# Substitutions in a minibinder against acyl-CoA thioesterase

The target is acyl-CoA thioesterase: MKELSVYPIVHEQTVAWGDMDAFGHVNNVQYYRYIESARIAYLMALNIFDQDILTVVASSQCKYLSPVFYPDVLHIGARIEELRNSAFRMHYVLWSKAQNQVVATGEAVLVCVTKHDSKKVNIPDSIRNKIIQLESNAGHNLVSH

Starting binder: GRYIVDVQFFFYPNGGSSDNDTFLPFDPRPDSFDEEEFKKFIDYAKELAKGPDSSLEIVKDEDGNYIAFVTYIEN

All structures and binding effects here come from model predictions, so experiments might show something different.

## Step 1: R29K/E74Q

R29K/E74Q is expected to hurt badly, so the starting design remains the parent, the best sequence so far and the basis for the next step. The binder's loop residue Arg29 lies against target Val56 and Val111 and hydrogen-bonds to the Ser118 backbone. Lysine keeps the charge but finds no lasting contact, suggesting that charge alone is insufficient. On the binder's third strand, Gln74 trades a salt bridge to target Lys63 for a hydrogen bond. The whole binder also shifts.

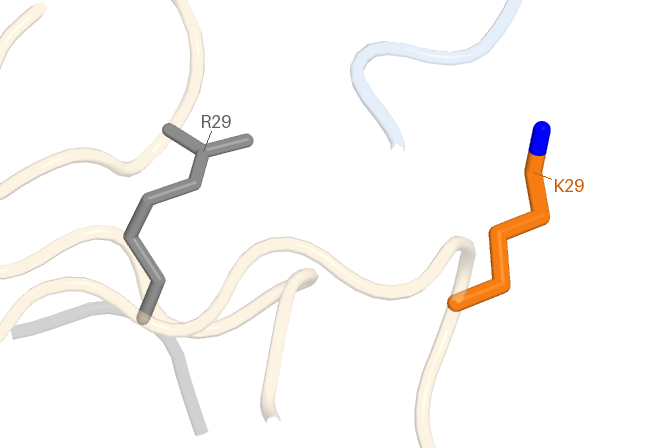
R29K, with the old binder overlaid on the new pose: the old side chain is gray, the new one orange, and target residues, blue elsewhere, are too distant to draw. These views use one predicted model apiece and draw its polar contacts as dashes; the description keeps to bonds found in a majority of the models.

## Step 2: D6Y/L24Y

D6Y/L24Y is predicted to be very damaging and is dropped. On the binder's first strand, Tyr6 keeps the backbone bonds to target Tyr32 and Cys62 but loses aspartate's hydrogen bond to Tyr64. In the loop, Leu24 touches target Ala58 and Ser59, whereas Tyr24 reaches only Ala58. The rings may be too bulky for these sites.

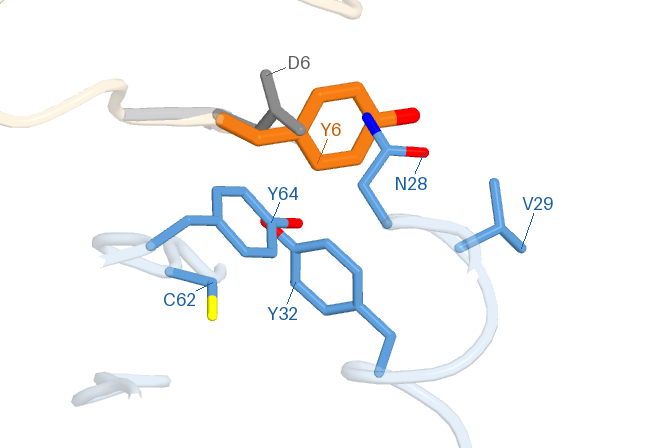
D6Y beside target Asn28, Tyr32, Cys62 and Tyr64.

## Step 3: S18M/F23P

The loop pair S18M/F23P is expected to help, and it becomes the parent. Binder residue 18 has no persistent target contact either way. Phe23 spreads across target Glu82, Arg84, Ala87, Phe88, Arg89 and Val109, while Pro23 covers just Arg84 and Val109. However, neighboring binder Thr22 gains a backbone hydrogen bond to Arg84 and contact with Val109. Proline restricts the backbone and may hold the loop in a more suitable shape, though its effect is not isolated.

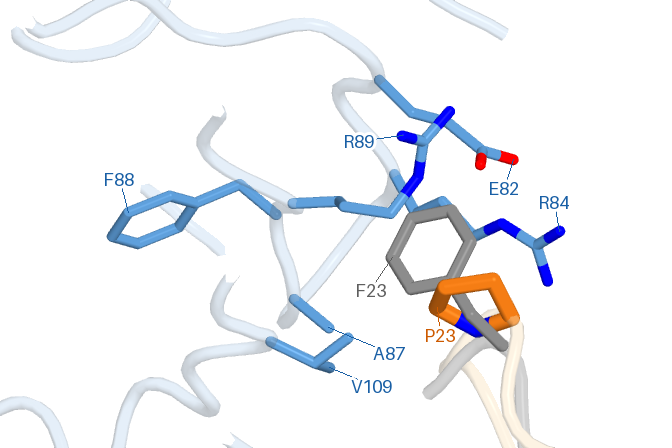
F23P among target Glu82, Arg84, Ala87, Phe88, Arg89 and Val109.

## Step 4: V5Y/R29D

V5Y/R29D is predicted to be severely damaging, and the parent stays. There, first-strand Val5 rests against target Lys63, and Arg29 spans target Val56, Val111 and Val113. The variant cannot be placed reliably, so its contacts are unknown. A short, charged aspartate would plausibly suit those valines poorly, but Tyr5 could also contribute.

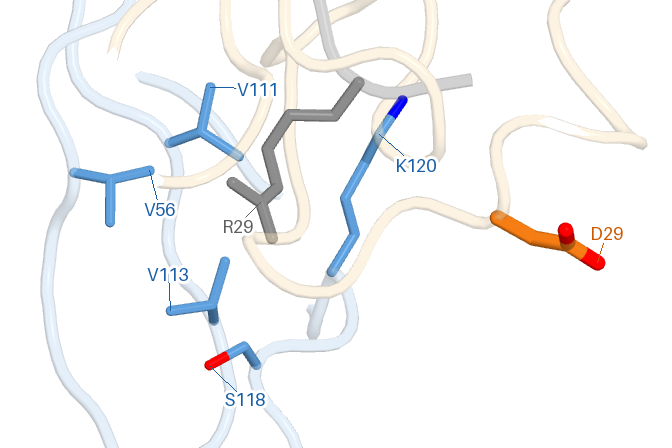
R29D overlaid on the parent's pose, near target Val56, Val111, Val113, Ser118 and Lys120.

## Step 5: S17E/T22I

Together, S17E/T22I is expected to hurt a great deal, so neither loop substitution is kept. Binder Ser17 hydrogen-bonds to target Lys120, which Glu17 only grazes despite its complementary charge. Ile22 still meets target Ala87 but gives up Val109 and the backbone bond to Arg84. Binder Asp21 also swaps its bonds to target Ser86 for a salt bridge with Arg84, hinting at an unfavorable loop rearrangement.

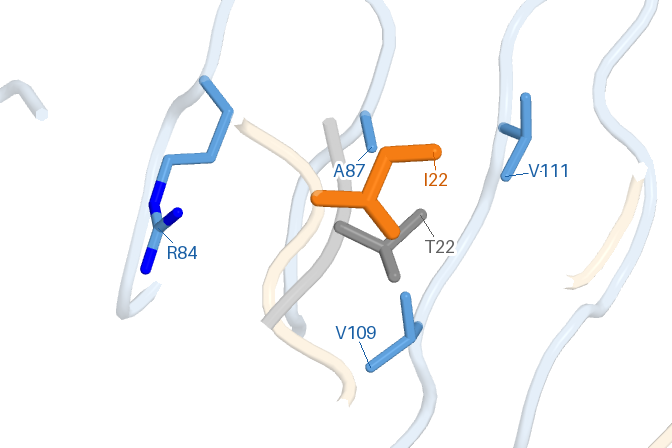
T22I with target Arg84, Ala87, Val109 and Val111.

## Step 6: D19N/T22S

D19N/T22S is predicted to be damaging and is set aside. In the binder loop, Asn19 loses the backbone hydrogen bond to target Lys120. Ser22 preserves the bond to target Arg84 but no longer touches Ala87 or Val109, probably because it lacks threonine's methyl group.

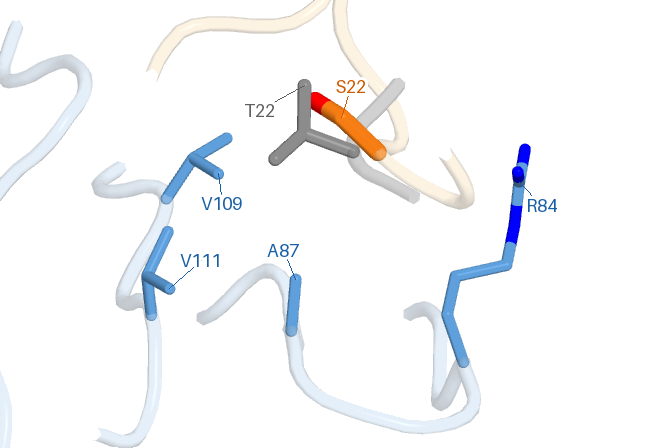
T22S facing target Arg84, Ala87, Val109 and Val111.

## Step 7: G16K/M18S

G16K/M18S is predicted to be advantageous, and both loop substitutions carry forward. Where Gly16 has no stable contact, Lys16 hydrogen-bonds to the backbone of target Asp117 and lies along Lys119. Binder Asp19 also gains a salt bridge to target Lys120. Position 18 returns to serine, still without a lasting contact. Lysine's reach is therefore the likelier explanation, although the two changes are not separated.

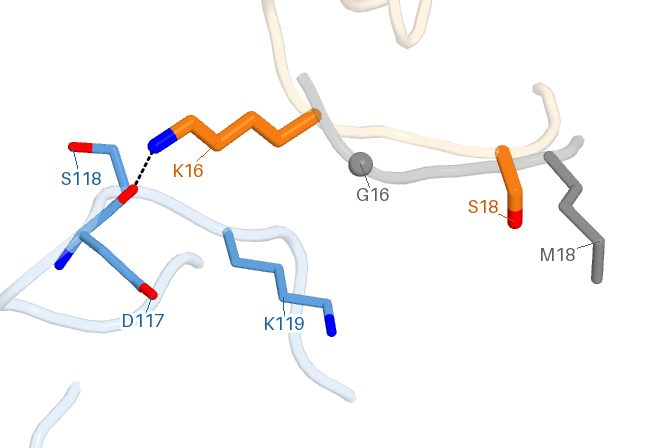
G16K and M18S with target Asp117, Ser118 and Lys119.

## Step 8: T22S/R29F

T22S/R29F is expected to hurt, leaving the parent unchanged. Binder Ser22 again loses target Val109. Phe29 covers target Val56, Val111 and Val113, a reasonable hydrophobic match, but its ring cannot supply arginine's hydrogen bond to the Ser118 backbone. The broader packing apparently fails to offset these losses.

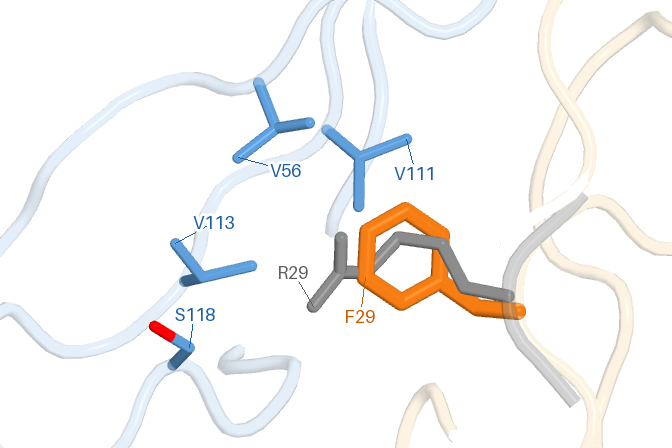
R29F against target Val56, Val111, Val113 and Ser118.

## Step 9: V5A/F9Y

On the first strand, V5A/F9Y is predicted to be damaging and is discarded. Ala5 still touches target Lys63, and Tyr9 still touches Ser59. The losses appear nearby: binder Tyr3 leaves target Lys63 and Leu65, and Ile4 stops packing against Tyr64. Valine favors strand geometry more than alanine does, so this end of the strand may loosen.

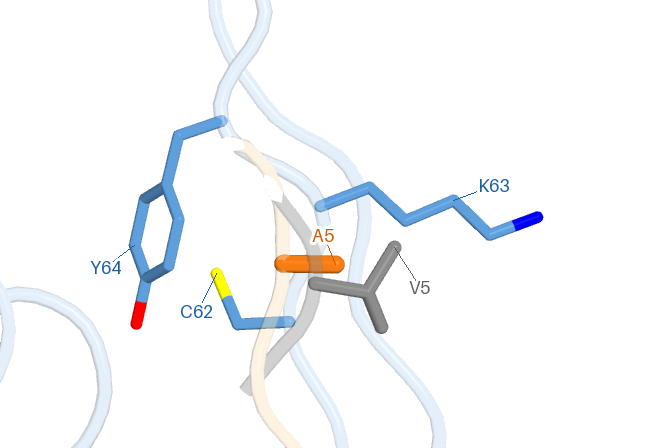
V5A opposite target Cys62, Lys63 and Tyr64.

## Step 10: F10M/L24S

F10M/L24S is expected to hurt severely and goes no further. In the parent, first-strand Phe10 covers target Val57 and Ala58, while loop Leu24 meets Ala58 and Ser59. No trustworthy bound arrangement emerges for the variant. Exchanging a rigid ring for a flexible chain, and leucine for a small polar residue, may undo the hydrophobic cluster around target Ala58.

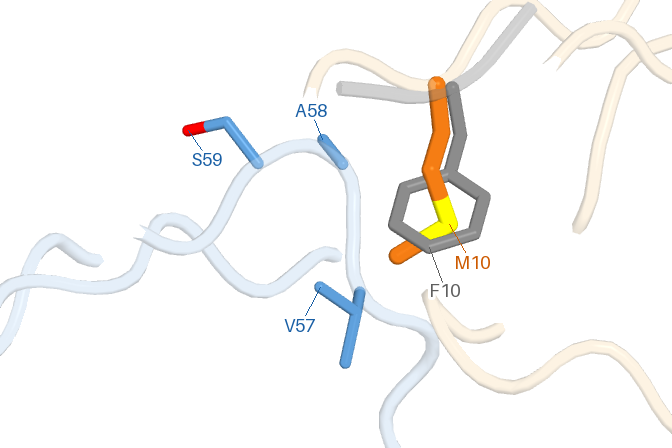
F10M overlaid on the parent's pose, beside target Val57, Ala58 and Ser59.

## Step 11: Q8Y/P28Y

Q8Y/P28Y is predicted to be highly damaging, so the parent stands. First-strand Tyr8 retains the backbone pairing with target Ser60 and adds packing against Tyr32, Val57 and Ser60. In the loop, however, Tyr28 loses proline's contact with target Ala58. Binder Phe10 also leaves Ala58, and Thr22 releases target Arg84 and Val109. The added bulk seems to disturb the fit well beyond the substituted sites.

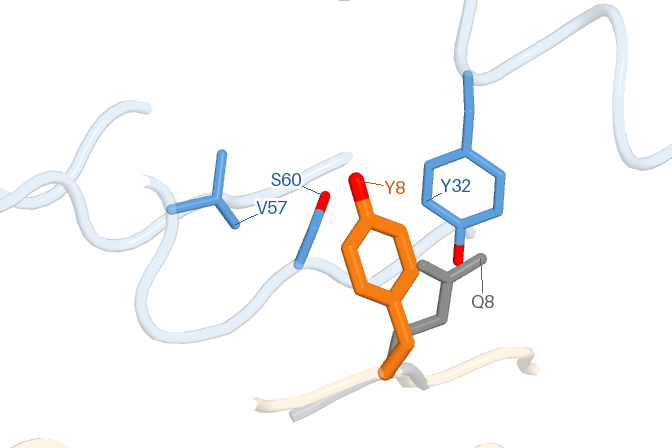
Q8Y with target Tyr32, Val57 and Ser60.

## Step 12: K16Y/R29L

The combination K16Y/R29L is expected to hurt and is not retained. Both new loop residues find surfaces to lean on: Tyr16 on target Val113, Ser118 and Lys119, and Leu29 on Val56 and Val111. The parent's hydrogen bonds to the target backbone at Asp117 and Ser118 disappear, suggesting that this target loop prefers long hydrogen-bond donors to packing alone.

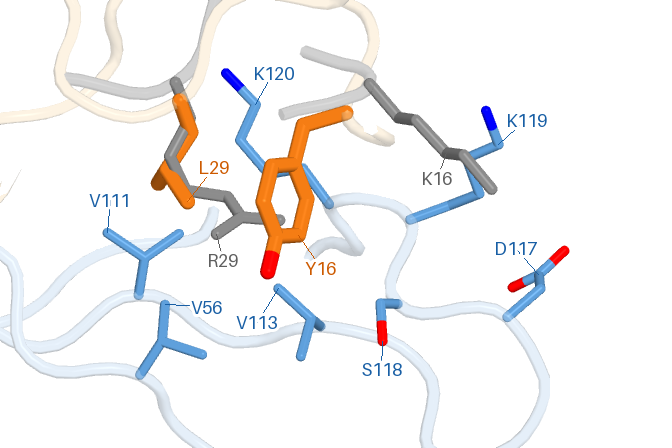
K16Y and R29L near target Val56, Val111, Val113 and Asp117 through Lys120.

## Step 13: D21N/R29M

D21N/R29M is predicted to be damaging, and neither change stays. Binder Asp21 hydrogen-bonds to the target backbone at Asn85 and Ser86 and to the Ser86 side chain, a natural role for a carboxylate. Neutral Asn21 turns to target Arg84 instead. Met29 touches target Val111, Val113 and Lys120 but lacks the bond to Ser118. Lys120 also exchanges its salt bridge with binder Asp19 for one with Asp27.

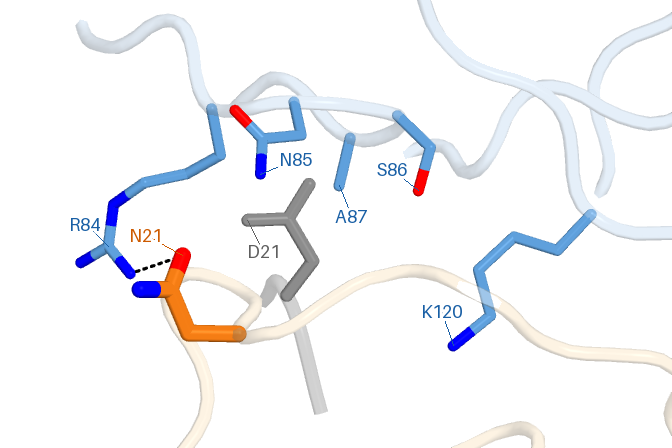
D21N beside target Arg84, Asn85, Ser86, Ala87 and Lys120.

## Step 14: S17Y/D21Q

S17Y/D21Q is expected to hurt greatly and is rejected. Binder Tyr17 stays against target Lys120 without serine's hydrogen bond. Gln21, longer than aspartate and uncharged, abandons target Asn85 and Ser86 and merely brushes Arg84 and Ala87. Binder Asp19 also loses its backbone bond to Lys120, so the loop's polar network appears to unravel.

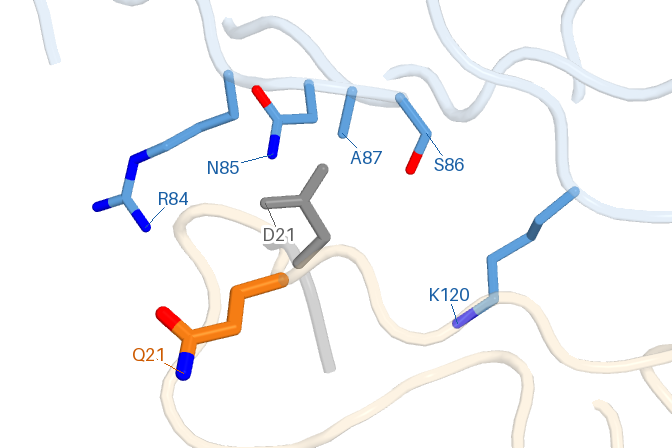
D21Q near target Arg84, Asn85, Ser86, Ala87 and Lys120.

## Step 15: F9L/K60E

F9L/K60E is predicted to be advantageous and becomes the parent. First-strand Phe9 rests on target Ser59, whereas Leu9 only skims Ala58 and Ser59. Binder position 60, on the second strand, has no sustained target contact as either lysine or glutamate. The contacts do not explain this gain.

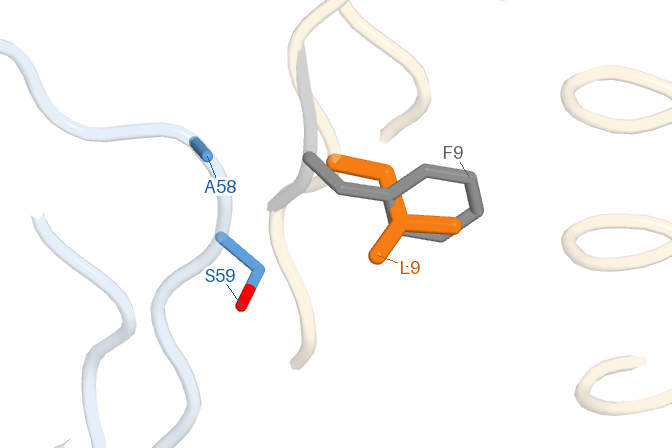
F9L next to target Ala58 and Ser59.

## Step 16: G15N/P23D

In the loop, G15N/P23D is predicted to be strongly damaging and is dropped. Binder residue 15 hardly reaches target Ser118 in either form. Pro23 nestles against target Glu82, Arg84 and Val109. Asp23 trades that packing for a salt bridge to Arg89 but sits close to the negative Glu82. Repulsion and lost rigidity may outweigh the new attraction. Binder Lys16 also loses its bond to target Asp117.

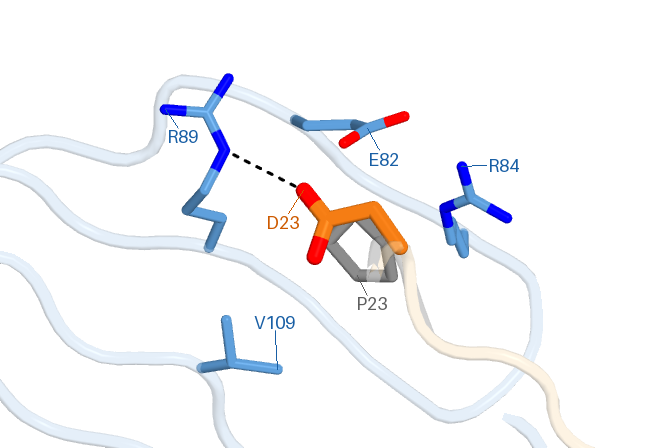
P23D among target Glu82, Arg84, Arg89 and Val109.

## Step 17: Y12F/T22S

Y12F/T22S is expected to hurt, so the parent is kept. Without tyrosine's hydroxyl, loop residue Phe12 cannot hydrogen-bond to the backbone of target Val57, and it leans on Val56 instead. Ser22 loses target Ala87 and Val109. Every variant containing T22S fares worse, which points toward the missing methyl group, though each also carries another substitution.

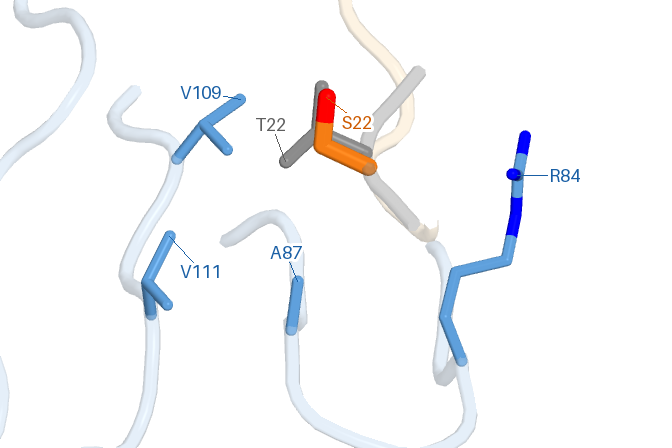
T22S alongside target Arg84, Ala87, Val109 and Val111.

## Step 18: Y3L/R29T

Y3L/R29T is predicted to be damaging and is not adopted. On the first strand, Tyr3 spans target Lys63 and Leu65, while the smaller Leu3 reaches only Leu65. Thr29 seems too short to replace arginine: it loses target Val111 and the Ser118 hydrogen bond, making only glancing contact with Lys120.

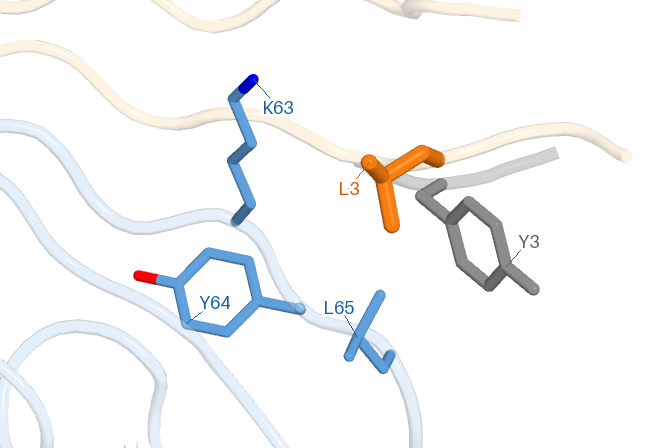
Y3L opposite target Lys63, Tyr64 and Leu65.

## The resulting design: F9L/G16K/F23P/K60E

The best design comes from step 15 and is predicted to be far better than the start.

Final binder: GRYIVDVQLFFYPNGKSSDNDTPLPFDPRPDSFDEEEFKKFIDYAKELAKGPDSSLEIVEDEDGNYIAFVTYIEN

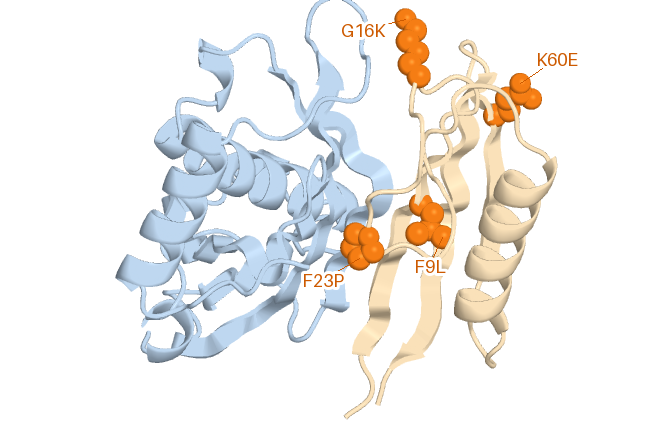
The final complex, with the target pale blue, the binder pale orange and side chains that differ from the start as orange spheres.

## What this target wants

The predictions favor a binder strand whose Ile4, Asp6, Gln8 and Phe10 pair backbone to backbone with target Tyr64, Cys62, Ser60 and Ala58. Along it, they favor aromatic Tyr3, branched Val5 and a small hydrogen-bond acceptor at position 6. Binder Phe10, Leu24 and Pro28 provide hydrophobic cover around target Ala58, and Tyr12 offers a hydroxyl to the Val57 backbone.

In the binder loop, the preferred side chains are long donors at Lys16 and Arg29 for the target backbone at Asp117 and Ser118, and short polar Ser17 and Asp19 for target Lys120. Binder Asp21 supplies a carboxylate to target Asn85 and Ser86, while Thr22 and Pro23 fit compactly against Arg84 and Val109.

Since substitutions come in pairs, these individual preferences remain inferences. Overall, the predictions argue against replacing Arg29, neutralizing Asp21, trimming Thr22, placing an acid beside target Glu82, or adding bulky rings at the expense of existing hydrogen bonds.